The target is the RelE-like HigB toxin of a type II HigAB toxin-antitoxin system from Gammaproteobacteria.

Target sequence: MKVVATHRLAEAKEKFPASKTALDGWFRIMNFTDFPSELALRQSFAEMRNSGNEYWFLVPGTTLLLKAMINFKAQVAMVKDIRPGVL

Starting minibinder: QEIWQGIDADDPKKDLLGIQSYLKEKVGNVKVSKKEVLDFAEKVEKRLKKEPKTSDMVIVEFPLKNGDNLVVAFEGFPPSRKKLIIKFLKKLVQ

The two are predicted to dock like this:
């Protein structure tokens, strides 16, 4: 997919420096893999939830929830928010 | 090359500033100032309060002078507000 609004990801890496490597890992998987469906996403992301096109990921190895809008047809993931939380 | 960016109806100011900053850093010679972006973003935000958001994501491409393509995803914008931003982005990439 193409990850967009990455300035929110950059801000999260500054705000949560201990999670920088994990956030980069999420970006790398998402930006360089084609995910044709929600099912395909679940094969790469064990801890995720969605409602419609809104997706929440527990970033592996962190306490951070990443909210993204995902359009599978366009293969775009827009980062909306990154903050501590639980699924 | 394709340069992917996104603008969300929930926070268009931050997204527009991000695009301007990215183009200035990576392409250089951006003729639209940060003040112009902020003034435009405020105008967009005021108009968005008058209209409901949509669930649509729309992709628009903007050719850059260096041969690259700026590809912008619009999330949650009504059509009339999207047209306004497209016109502004055309000015920004000149």

All structures and binding effects described here were computed with a predictive model, and none was measured.

## Mutant 1: I7T/D15N

Binder I7, on strand 1, only grazed target M78. On helix 1, D15 lay against target H7, hydrogen-bonded to it and formed a salt bridge with target R8. The swaps gave a predicted loss, leaving the starting design as the running best. T7 still grazed target M78, but N15 had no steady partner. The binder shifted, and its D8 and D10 lost their salt bridges to target K80, suggesting that D15 had helped anchor the pose.

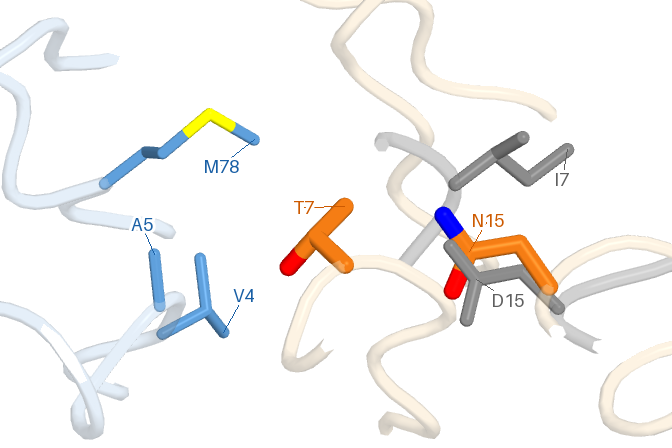
D15N and I7T near target V4, A5 and M78, with the old binder laid onto the new pose, old side chains in gray, new ones in orange and target residues in blue. These views use one predicted model apiece and draw its polar contacts as dashes; some don't hold up in repeat predictions, and the text doesn't count them.

## Mutant 2: K34E/A73V/F74I

Binder A73, on strand 3, brushed target V4, V76 and M78, while K34 and F74 had no steady target contact. This mutant was computed to be unfavorable. V73 pressed against all three target residues, and the other swaps added no contacts. Valine may have crowded the patch, though effects of E34 or I74 on the binder's fold could not be excluded.

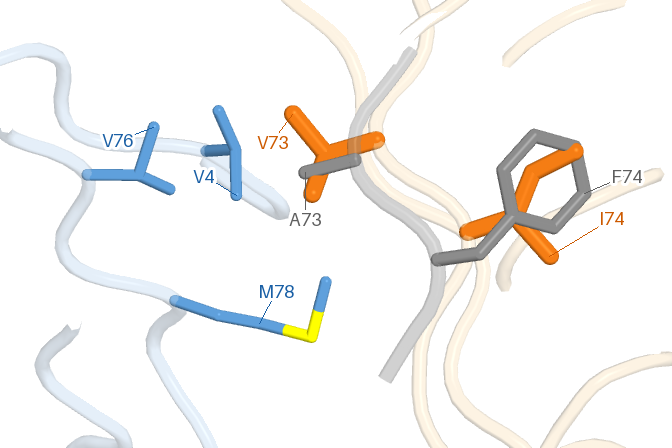
A73V and F74I with target V4, V76 and M78.

## Mutant 3: G18Y/E75W

Binder G18, on helix 1, made no lasting target contact, and E75, on strand 3, rested against target M69 and M78. A predicted gain made this the running best. Y18 reached target H7, W75 covered target M69, I70, N71 and M78, and binder D56 gained a hydrogen bond to target N53. An indole probably suited the two methionines better than a carboxylate, although either swap could have supplied the benefit.

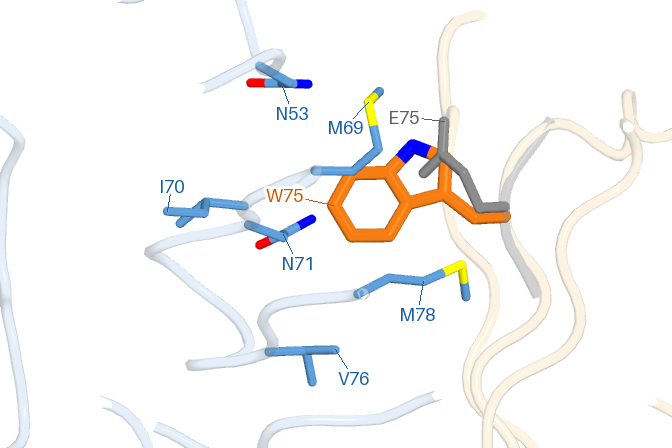
E75W with target N53, M69, I70, N71, V76 and M78.

## Mutant 4: I7Y/D8S/K14N

Binder I7 skimmed target M78, while D8 lay against target M78 and K80, forming a salt bridge with the lysine. Binder K14 touched target H7 and paired with target E11. The result was a predicted loss. Y7 remained peripheral, S8 offered target K80 only a hydrogen bond, and N14 lost steady contact. Removing the salt bridges was the likely cost.

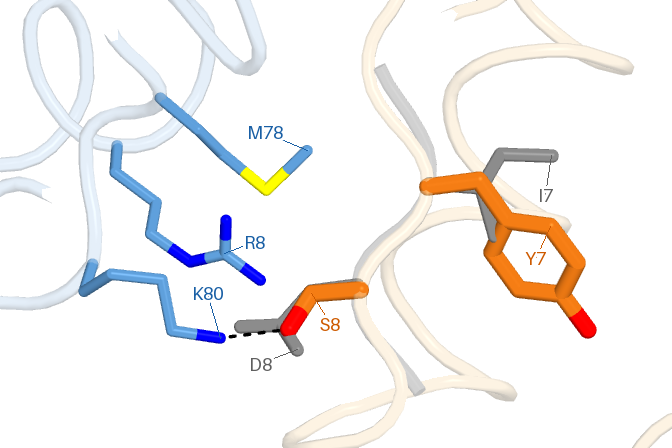
D8S and I7Y near target R8, M78 and K80.

## Mutant 5: Q5A/M57L

Binder Q5 lightly touched target V4, and M57, on strand 2, sat against target N71 and V76. Together the swaps were computed to be unfavorable. A5 kept its light touch, whereas L57 held target N71 but let go of V76, which binder W75 now contacted. Branched leucine may have lacked methionine's flexible reach, though Q5A could also have contributed.

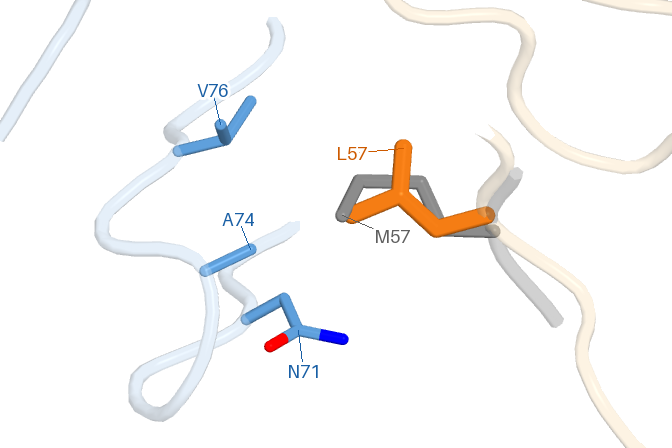
M57L beside target N71, A74 and V76.

## Mutant 6: Q5N/D10E/M57E

In the running best, Q5 grazed target V4, loop residue D10 paired with target K80, and M57 leaned on target N71 and V76. A large predicted loss followed. The binder could not be placed reliably, so its new contacts were unknown. Putting a charge beside hydrophobic target V76 was one plausible cause.

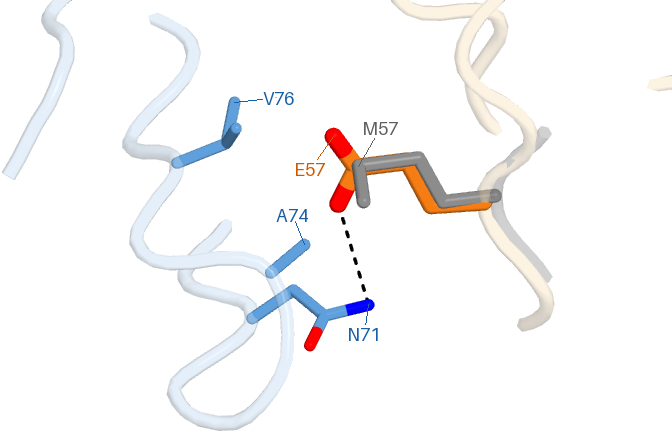
M57E with target N71, A74 and V76.

## Mutant 7: G6A/D8A/D15L

Binder G6, on strand 1, just reached target V4, A5 and M78. Binder D8 engaged target M78 and K80, and D15 engaged target H7 and R8. The combination was computed to be strongly unfavorable, and no dependable pose emerged. It removed acidic partners of target K80 and R8, and the methyl added at binder position 6 may also have lacked room.

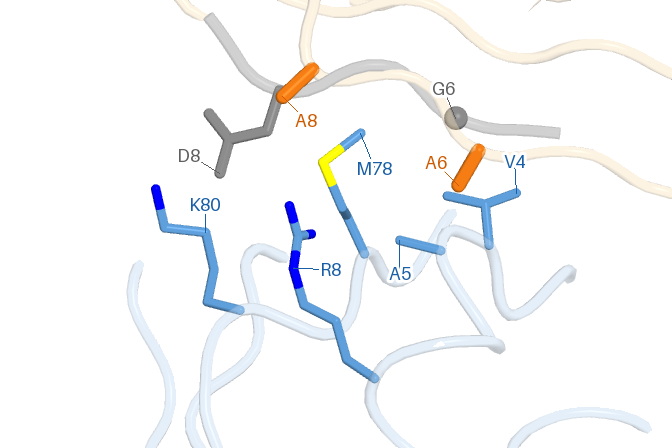
D8A and G6A laid onto the earlier design's pose, with target V4, A5, R8, M78 and K80.

## Mutant 8: D8Y/K43E

Binder D8 touched target M78 and formed a salt bridge with target K80, while K43, on helix 2, had no steady target partner. The swaps brought a predicted gain and were carried forward. Y8 spread across target R8, M69, M78, V79 and K80 and hydrogen-bonded to the M78 backbone. Binder D11 gained a salt bridge and a backbone hydrogen bond to target R8, although binder K14 came near that like charge and D56 and W75 shed contacts. Since E43 stayed off the interface, tyrosine's broad packing was the likelier explanation.

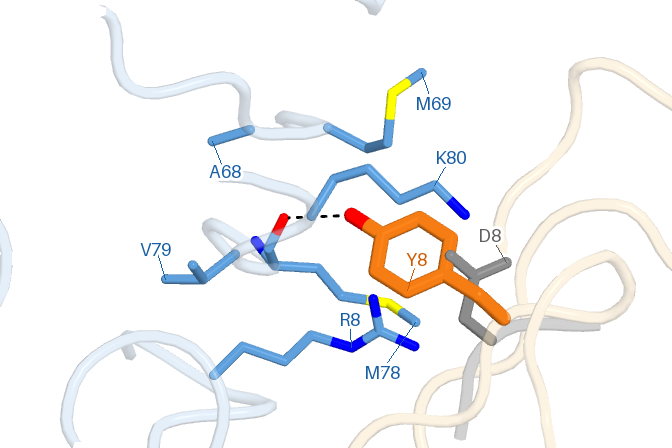
D8Y among target R8, A68, M69, M78, V79 and K80.

## Mutant 9: W4D/G6F/Y18H

Binder W4, on strand 1, covered target K2, V4 and V76. G6 skimmed target V4, A5, H7 and M78, and Y18 rested on target H7. The predicted loss was large, with no trustworthy pose. Aspartate probably could not replace tryptophan over the valines, and phenylalanine may have been too bulky for the glycine's place.

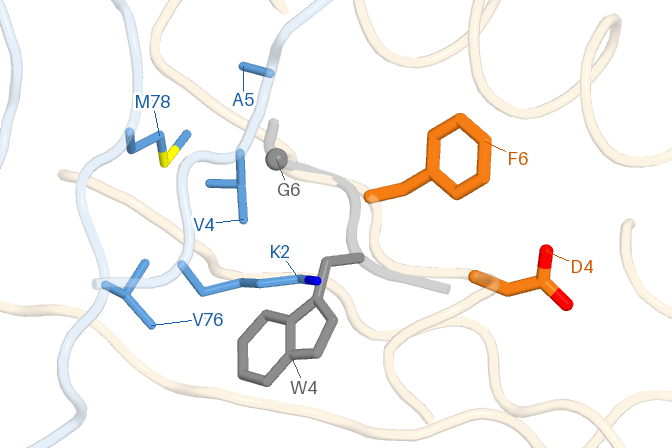
W4D and G6F overlaid on the earlier design's pose, with target K2, V4, A5, V76 and M78.

## Mutant 10: G6L/Y8M/Y18N

Binder G6 lay lightly over target V4, A5, H7 and M78, Y8 spanned the patch around target M78, and Y18 met target H7. These swaps were computed to be highly unfavorable. The binder's placement became uncertain. Losing both aromatic rings and the Y8 hydroxyl could explain this, as could added bulk at position 6.

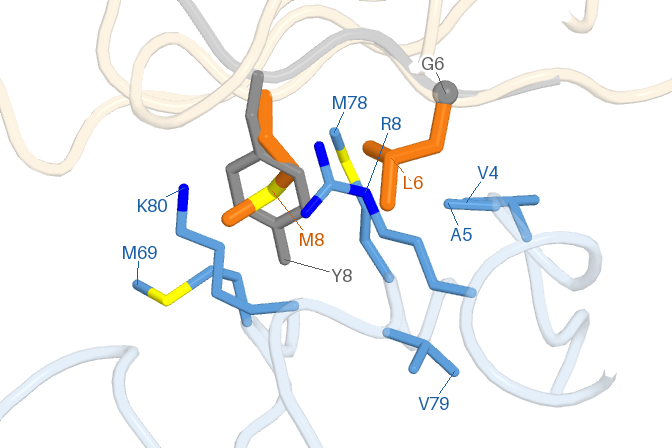
Y8M and G6L laid onto the earlier design's pose, with target V4, A5, R8, M69, M78, V79 and K80.

## Mutant 11: E2N/Q5F/K90E

Binder E2 and K90, on strand 1 and helix 3, had no lasting target contacts, and Q5 only brushed target V4 and H7. With a predicted gain, this mutant became the running best. F5 merely grazed target V4 and A5, while N2 and E90 found no target partners. The contacts did not explain the gain.

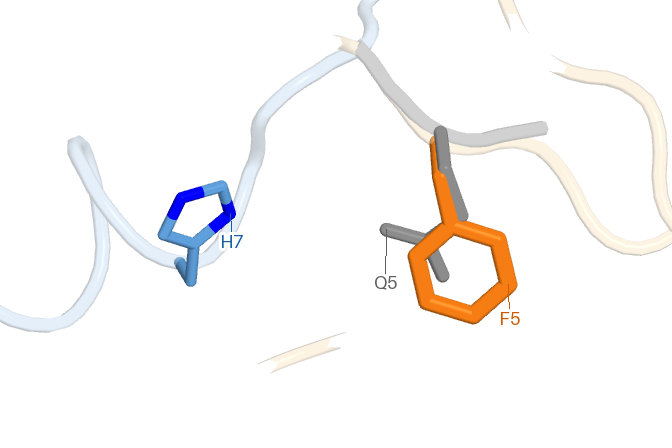
Q5F with target H7.

## Mutant 12: W4Y/G6V

Binder W4 lay across target K2, V4 and V76, and G6 faintly touched target V4, A5, H7 and M78. Swapping both produced a large predicted loss and left the pose unresolved. Because tyrosine preserved an aromatic ring, crowding by V6 seemed the likelier cause, but neither swap was tested alone.

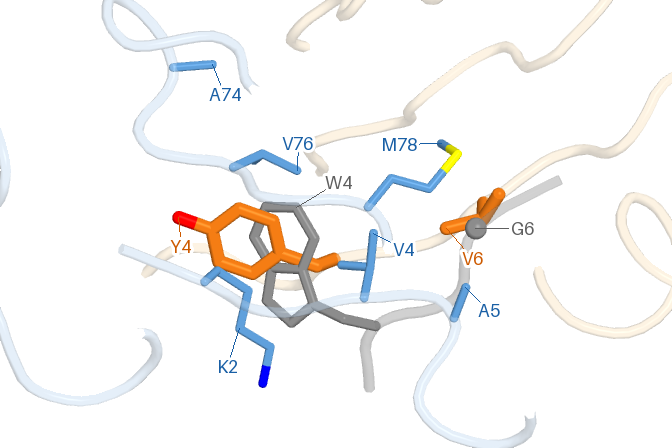
W4Y and G6V near target K2, V4, A5, A74, V76 and M78.

## Mutant 13: W4D/G6F

The same binder residues were swapped, W4 over target K2, V4 and V76, and G6 beside target V4, A5, H7 and M78. This pair was computed to be strongly unfavorable. No reliable pose was found even with binder Y18 intact, so these swaps sufficed for a large predicted loss without the Y18H of mutant 9.

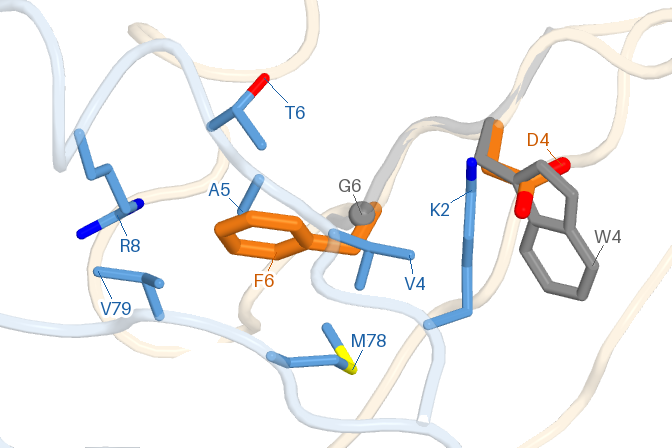
W4D and G6F overlaid on the earlier design's pose, with target K2, V4, A5, T6, R8, M78 and V79.

## Mutant 14: M57S/W75Q

Binder M57 contacted target N71, V76 and M78, while W75 lay against target N53, M69 and M78. The mutant showed a large predicted loss. It could not be positioned with confidence, probably because the smaller polar side chains left the target's hydrophobic strand surface poorly covered.

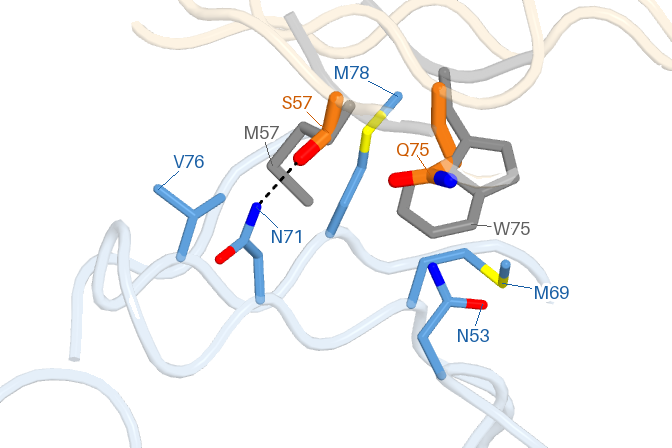
W75Q and M57S with target N53, M69, N71, V76 and M78.

## Mutant 15: Y8D/Y18N/M57F

Binder Y8 spanned target R8, M69, M78, V79 and K80, Y18 touched target H7, and M57 met target N71, V76 and M78. The set was computed to be highly unfavorable. D8 recovered its salt bridge to target K80 but packed only against M78. N18 kept target H7 and added a hydrogen bond to it, whereas binder F57 and A73 lost their packing against target M78. Thinner coverage of that methionine plausibly outweighed the polar additions.

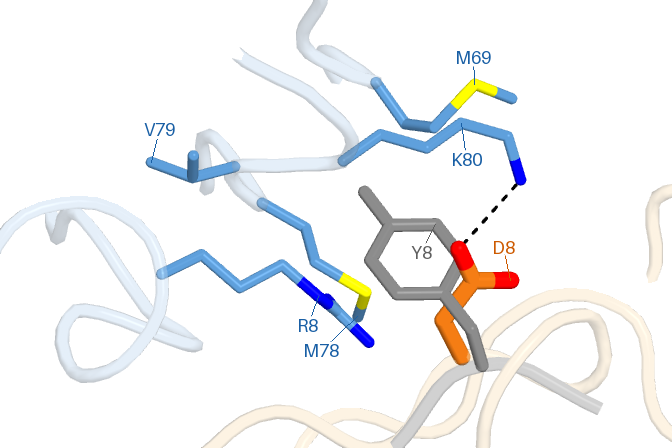
Y8D with target R8, M69, M78, V79 and K80.

## Mutant 16: Y8D/D10E/A73I

Binder Y8 covered target M78 and its neighbors, D10 paired with target K80, and A73 rested on target M78. A predicted loss left the running best unchanged. D8 and E10 both formed salt bridges with target K80, but tyrosine's broad contact was gone. I73 leaned on target V4 and V76 instead of M78, and binder W4 lost target V76, perhaps nudged aside by the isoleucine.

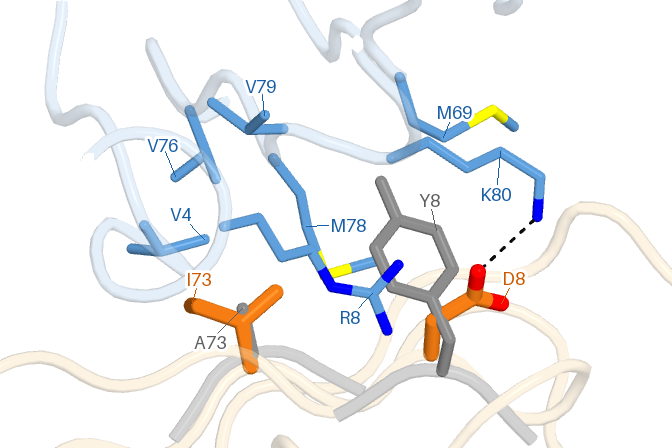
Y8D and A73I with target V4, R8, M69, V76, M78, V79 and K80.

## The final design

Mutant 11 was the overall best, combining E2N/Q5F/D8Y/G18Y/K43E/E75W/K90E for a large predicted gain over the start and a confidently modelled interface.

Final sequence: QNIWFGIYADDPKKDLLYIQSYLKEKVGNVKVSKKEVLDFAEEVEKRLKKEPKTSDMVIVEFPLKNGDNLVVAFWGFPPSRKKLIIKFLEKLVQ

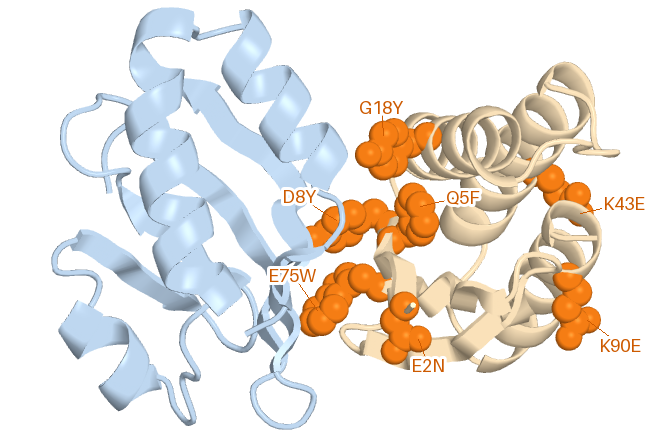
The whole final complex, with the target in pale blue, the binder in pale orange and side chains that differ from the start as orange spheres.

## What this target wants

The predictions favored broad nonpolar coverage of target V4, M69, V76 and M78. On the binder, that meant tryptophan at positions 4 and 75, flexible methionine at 57, and tyrosine at 8, which combined packing with a hydrogen bond to the target backbone. Around this patch they favored complementary partners: binder D10 for target K80, D11 and D15 for target R8, K14 for target E11, and D15 and Y18 for target H7.

They also favored keeping binder G6 and A73 small, since every mutant that enlarged either gave a predicted loss, always a large one for G6. Other changes to avoid were polar or charged replacements for binder W4, M57 and W75, removing the charge at D15, and trading Y8 for a salt bridge. Because every mutant carried several swaps, these preferences remained inferences from combinations.